Q: How does a small protein grip a site that mixes greasy side chains with acidic ones and glycine-rich loops? It has to cover the nonpolar surface while leaving polar groups a partner or access to water. The target here is argininosuccinate lyase from Alphaproteobacteria, possibly one domain of it, and the binder is a 79-residue minibinder.

Target: MKTFLTAASAAALLAFQAPAHAEDLEFLLVNDSSADLVEFNVSPASSDDWEGNLMEGGYLAPGYEIGVLIADGATTCVYDIRGSFADGSEAEDYGLDLCDLGEYTFTD

Starting binder: PPRLPVGENESGIRLFFRVPNVSEEEVARLWNGSIEFNDDDGNDWELRYDKDKNIVYLFYIDPDTGDKKFRAFIPAPPQ

Co-folded model of the target and the binder:
Amino acid sequence: MKTFLTAASAAALLAFQAPAHAEDLEFLLVNDSSADLVEFNVSPASSDDWEGNLMEGGYLAPGYEIGVLIADGATTCVYDIRGSFADGSEAEDYGLDLCDLGEYTFTD
Amino acid sequence: PPRLPVGENESGIRLFFRVPNVSEEEVARLWNGSIEFNDDDGNDWELRYDKDKNIVYLFYIDPDTGDKKFRAFIPAPPQ
Repeated sequence: MKTFLTAASAAALLAFQAPAHAEDLEFLLVNDSSADLVEFNVSPASSDDWEGNLMEGGYLAPGYEIGVLIADGATTCVYDIRGSFADGSEAEDYGLDLCDLGEYTFTD
Repeated sequence: PPRLPVGENESGIRLFFRVPNVSEEEVARLWNGSIEFNDDDGNDWELRYDKDKNIVYLFYIDPDTGDKKFRAFIPAPPQ
């Protein structure tokens, strides 16, 4: 169990973030659930539509992490996040302040 | 460490993996096959690009056997 968290710590190198630019946001997406994350969507909270699936053609295994870069030119901090998992579960989180969030974690 | 961009949506929101202890030139060679790198904890890894499926695989390299153990299935950037 802990060996997998150690392997996922390769993504913890993302914690050495460059000085933040006002235009770009960066955070660490963590799958701390028991199922593969197979869909991942991020959109500004002001948008009525989810953007494309960032996991298209792939997945993020349990215990793994990946960096997310928001360089969309927007000035908003507030986004919505959606995840869908191989076991058929879904998680949605609305109104997240990504300017203050260094990490977002999906859990069971 | 160089960023390896892997997913992107219509607005330019991207997923990426930082590849430690390798140069930008070395990371760029991934698109021709595979690269190996080590992390700061002494583990060895391989990234392998499958151009037919447009997918990047992440393997852990077992230090005792040299066996490559699949750990992640990462989408490559859109064509």

A: All structures and binding outcomes here come from computed models of the complex, not from measurement.

Q: What does the binder edit p.Glu10Asp do?

A: Predicted affinity holds level, so the start remains the current lead. Binder Glu10, in a loop, only grazes target Glu51, and the shorter Asp has no lasting contact.

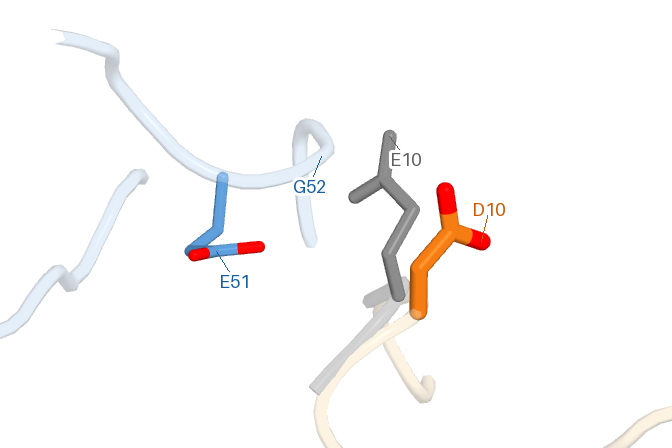
The p.Glu10Asp edit near target Glu51 and Gly52, with the old side chain gray, the new one orange and target residues blue. Only one of the repeated predictions is pictured each time, with dashes for its possible hydrogen bonds; the text goes by what most predictions agree on, which may be fewer bonds.

Q: And p.Leu15Ala, p.Phe16Lys, p.Asp40Glu and p.Phe73His together?

A: This mutant ranks lower, with no reliable placement on the target. Binder Leu15, Phe16 and Phe73 all pack against the target in the current lead, so lost nonpolar contact is plausible, though no single edit can be blamed.

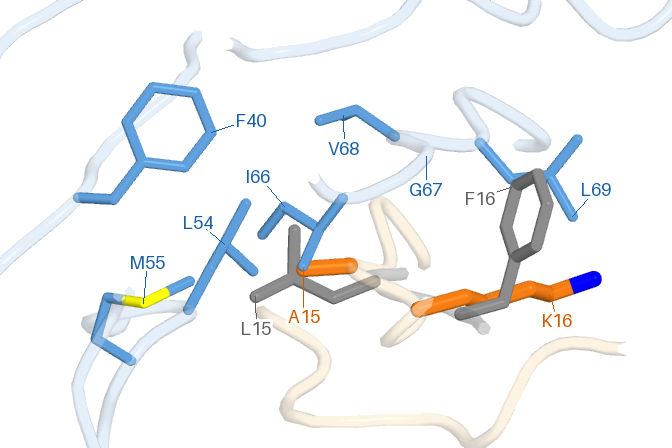
The p.Phe16Lys and p.Leu15Ala edits with target Phe40, Leu54, Met55 and Ile66 to Leu69.

Q: What about p.Leu15Tyr alone?

A: It is predicted to bind worse, and its pose is uncertain. Leu15, on binder strand 2, nestles among target Phe40, Leu54, Met55, Ile66 and Val68. That hydrophobic patch may not accommodate a larger ring with a polar tip.

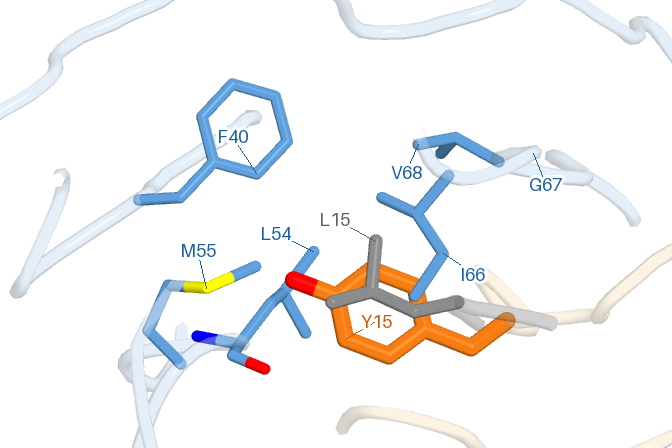
The p.Leu15Tyr edit among target Phe40, Leu54, Met55, Ile66 and Val68.

Q: How does p.Arg71Val fare?

A: Predicted affinity rises sharply, making this the current lead. On binder strand 6, Val71 gives up arginine's hydrogen bond to target Tyr64, keeps the packing there and gains a backbone hydrogen bond with target Ala61. Binder Ala72 also settles against target Leu60. A compact, beta-branched residue favors strand geometry, which may help the backbones pair.

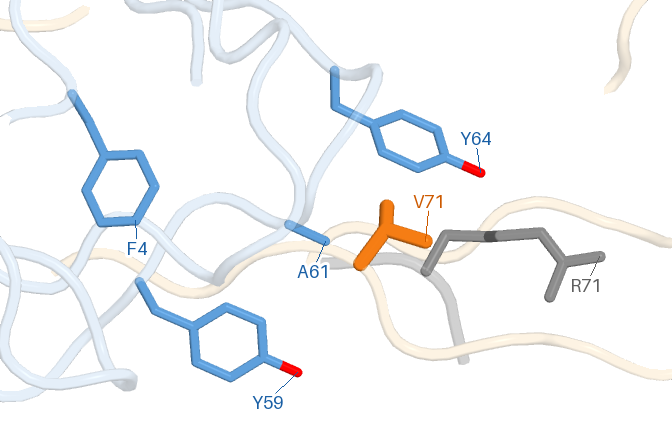
The p.Arg71Val edit with target Tyr59, Ala61 and Tyr64.

Q: What follows from p.Phe16Arg?

A: Computed binding goes down steeply, leaving no dependable pose. Binder Phe16 lies across target Glu26, Gly67, Val68 and Leu69, its backbone bonded to Gly67. A flexible, charged chain seems a poor substitute, despite the nearby acid.

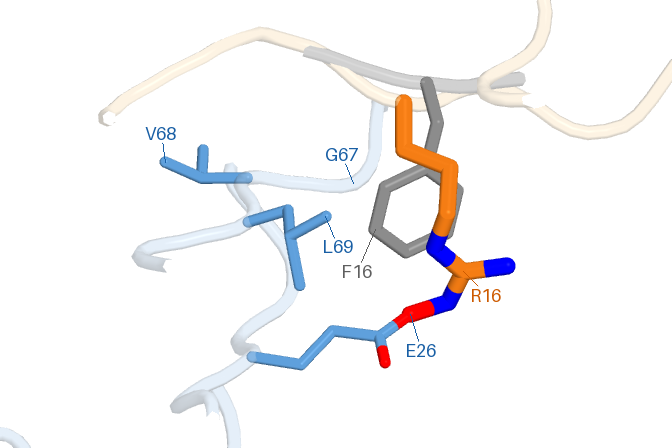
The p.Phe16Arg edit beside target Glu26 and Gly67 to Leu69.

Q: And p.Val71Leu?

A: The modelled interface deteriorates badly. Binder Leu71 merely brushes target Tyr59, losing the backbone bond to Ala61 and the packing on Tyr64. Being hydrophobic appears insufficient here; valine's size and shape probably matter.

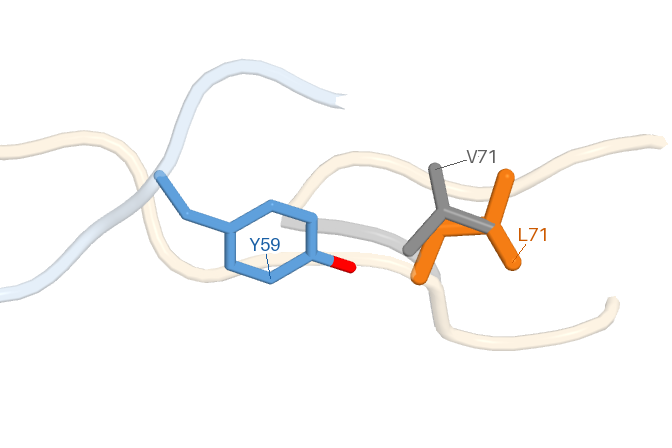
The p.Val71Leu edit near target Tyr59, with the old binder laid onto the new pose.

Q: What of p.Asn9Glu, p.Phe16Leu, p.Phe17Trp and p.Phe73Ile?

A: The mutant ranks far lower and cannot be placed reliably. It alters binder rings that rest on the target's Ile66 to Leu69 strand and Tyr59 loop, and puts an acid near target Glu51. Any of these could contribute.

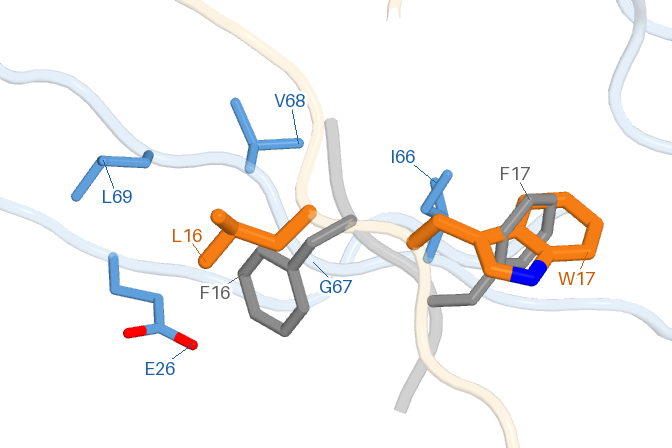
The p.Phe16Leu and p.Phe17Trp edits with target Glu26 and Ile66 to Leu69.

Q: How about p.Glu8Met, p.Arg14Met, p.Phe16Thr and p.Val71Met?

A: Predicted affinity falls a long way. Binder Met14 adds packing on target Leu69, but Thr16 covers less of that target strand than Phe does, and binder Met71 lacks the bond to target Ala61. The losses presumably outweigh the gain.

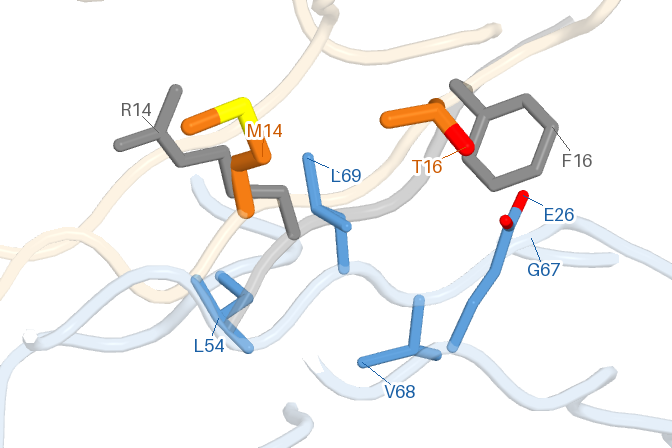
The p.Phe16Thr and p.Arg14Met edits near target Gly67 to Leu69, with the old binder laid onto the new pose.

Q: What happens with p.Leu15Lys?

A: It is predicted to bind much worse, without a trustworthy pose. The likely cost is burying a charge against target Phe40, Leu54, Met55 and Ile66.

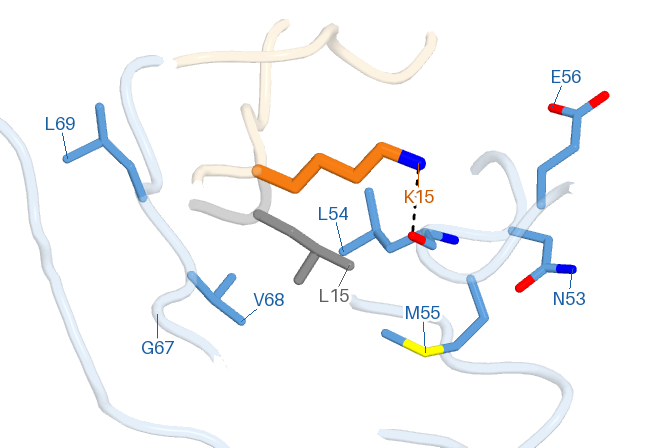
The p.Leu15Lys edit near target Leu54, Met55 and Val68.

Q: And p.Phe16Leu by itself?

A: Computed binding goes down heavily, and the placement is uncertain. Leucine stays nonpolar, but the current lead may depend on the ring's broad contact with target Glu26 and Gly67 to Leu69.

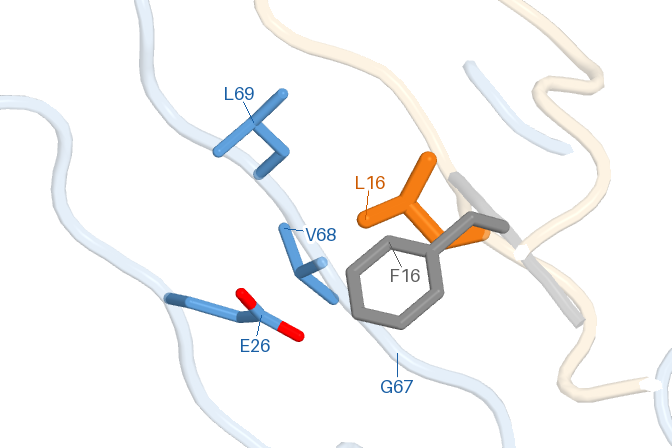
The p.Phe16Leu edit beside target Glu26 and Gly67 to Leu69.

Q: What about its neighbor, p.Phe17Val?

A: That ranks far lower, with no settled pose. Binder Phe17 rests on target Ile66, which valine may be too short to reach.

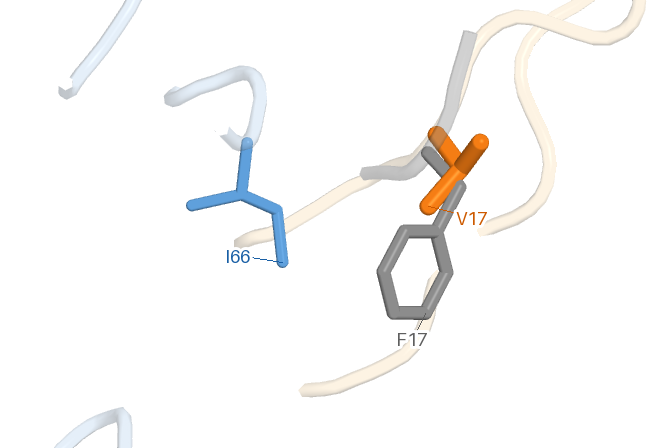
The p.Phe17Val edit with target Ile66.

Q: How does p.Arg3Thr compare?

A: The ranking is essentially unchanged, and the edit is not kept. Binder strand 1 loses its salt bridge to target Glu26, but binder Arg18 switches from target Glu65 to Glu26, perhaps compensating.

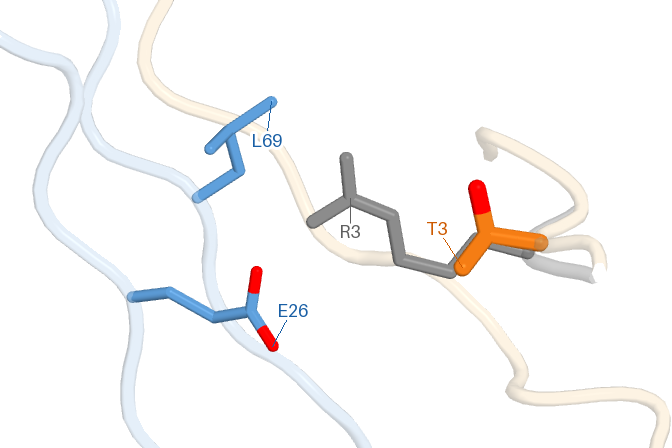
The p.Arg3Thr edit near target Glu26 and Leu69.

Q: And p.Phe70Glu?

A: The modelled interface improves greatly, and this mutant becomes the current lead. Binder Phe70 packs against target Tyr59 and hydrogen-bonds to it through the backbone; Glu70 keeps the packing and bonds through its side chain. A carboxylate suits a tyrosine hydroxyl, which may explain the gain. Elsewhere, binder Glu8 gains a hydrogen bond to target Glu56, and binder Ile13 reaches target Leu54.

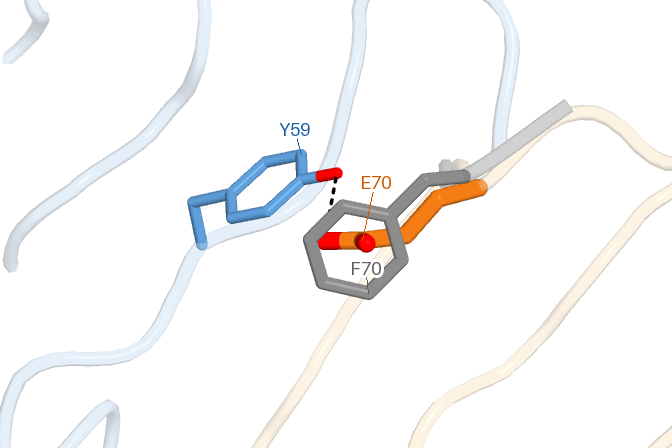
The p.Phe70Glu edit with target Tyr59.

Q: What do p.Glu8Arg, p.Glu70Tyr, p.Ile74Phe and p.Pro75Asn do?

A: Predicted affinity falls markedly. Binder Arg8 forms a salt bridge with target Glu56, but binder Tyr70 scarcely meets target Tyr59, and binder Asn9 loses its packing. Removing Glu70 is a plausible cause, though it is not isolated.

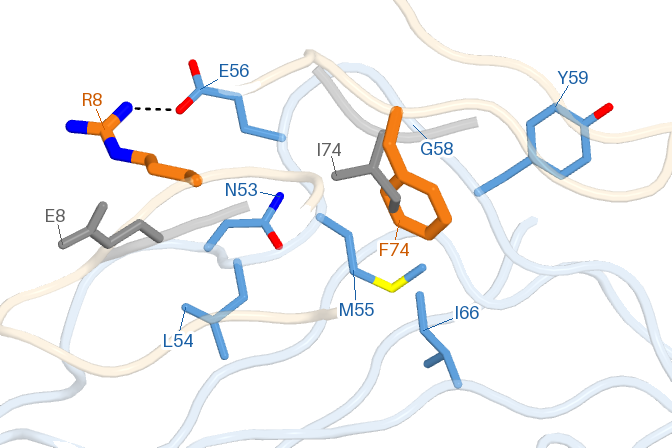
The p.Ile74Phe and p.Glu8Arg edits with target Leu54, Met55, Glu56 and Ile66.

Q: What about p.Arg14Gln?

A: Computed binding stays about the same, so the current lead stands. Both residues touch target Leu69 and pair with its backbone, and neither contact requires a charge.

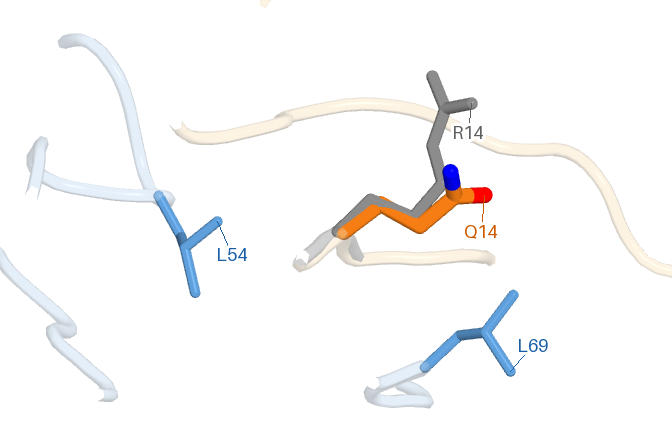
The p.Arg14Gln edit near target Leu54 and Leu69.

Q: And p.Glu8Ile, p.Glu10Ile, p.Ile13Trp and p.Phe16Trp?

A: This mutant is predicted to bind far worse. The pose shifts, and binder positions 8, 10 and 13 lose steady contact, including Ile13's fit against target Val42, Leu54 and Ile70. Binder Trp16 also packs less widely than Phe. The tryptophans may be too bulky, but the loop edits could share the blame.

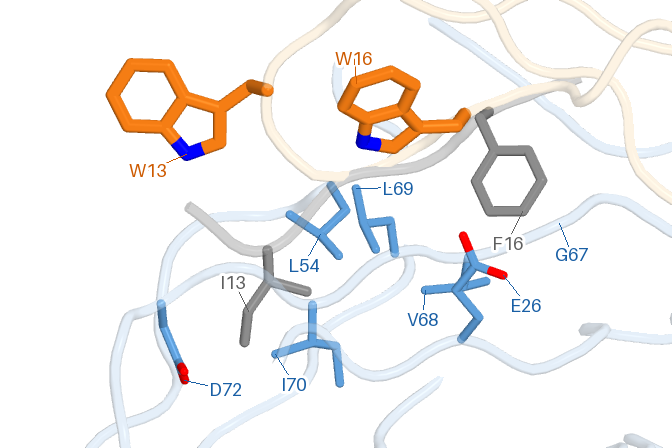
The p.Phe16Trp and p.Ile13Trp edits with target Glu26, Leu54 and Gly67 to Ile70.

Q: What does p.Phe16Leu do in the current lead?

A: Predicted affinity hardly moves, and Phe16 stays. Binder Leu16 keeps the backbone bond to target Gly67 and packs against Gly67 and Leu69. The same edit is very costly without binder Glu70, so a firmer hold on target Tyr59 may make the smaller side chain tolerable.

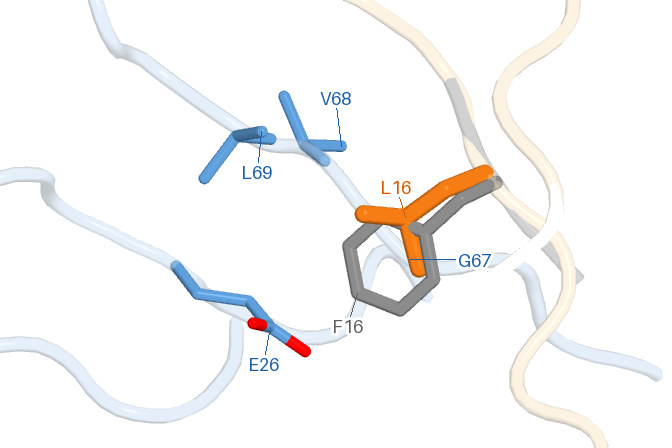
The p.Phe16Leu edit with target Glu26, Gly67, Val68 and Leu69.

Q: How about p.Leu4Val, p.Glu10Arg, p.Trp45Phe and p.Ile74Leu?

A: The mutant ranks higher and becomes the current lead. Binder Glu10 sits close to the like charge of target Glu51, whereas Arg10 lies against target Gly52 and Leu54. Binder Val4 makes no steady contact, Phe45 still meets target Tyr64, and Leu74 keeps target Met55 but loses Ile66. Binder Glu8 now pairs with target Leu54's backbone, though near the acidic Glu56. Relief of repulsion at position 10 may help, but the credit cannot be divided.

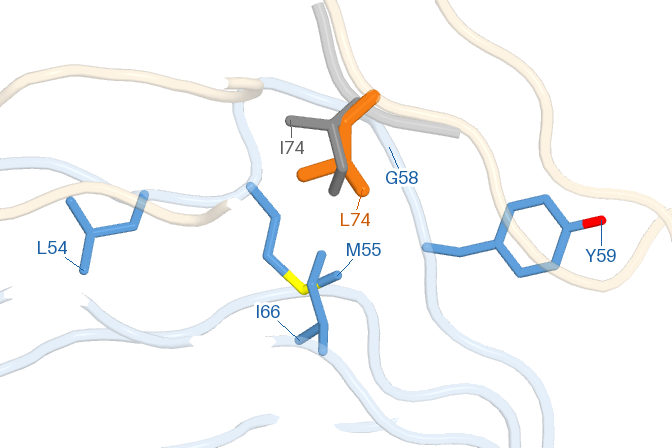
The p.Ile74Leu edit near target Met55, Tyr59 and Ile66.

Q: Which design is best overall?

A: That one, which ranks far higher than the start and has a confidently predicted interface. It carries p.Leu4Val, p.Glu10Arg, p.Trp45Phe, p.Phe70Glu, p.Arg71Val and p.Ile74Leu.

Final binder: PPRVPVGENRSGIRLFFRVPNVSEEEVARLWNGSIEFNDDDGNDFELRYDKDKNIVYLFYIDPDTGDKKEVAFLPAPPQ

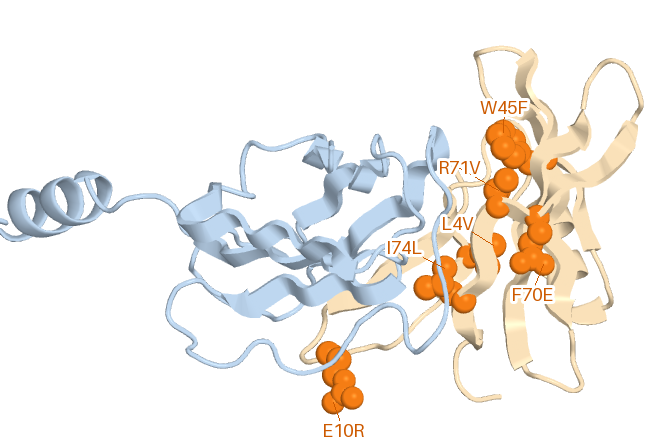
The whole final complex, with the target pale blue, the binder pale orange and side chains that differ from the start as orange spheres.

Q: So what does this target want from a binder?

A: The predictions favor backbone pairing along two binder strands, supported by well-fitted side chains. On strand 2, they favor Ile13 and Leu15 against the hydrophobic patch around target Leu54, with Phe at 16 and 17; Leu16 is tolerated only in the design carrying Glu70. On strand 6, they favor Glu70 to hydrogen-bond with target Tyr59 and compact Val71 beside target Ala61 and Tyr64, while binder Phe73 lies along the Tyr59 loop.

Binder positions 3, 10 and 14 are more forgiving. The models argue against Tyr or Lys at 15, Arg at 16, Val at 17, and longer side chains such as Leu or Arg at 71.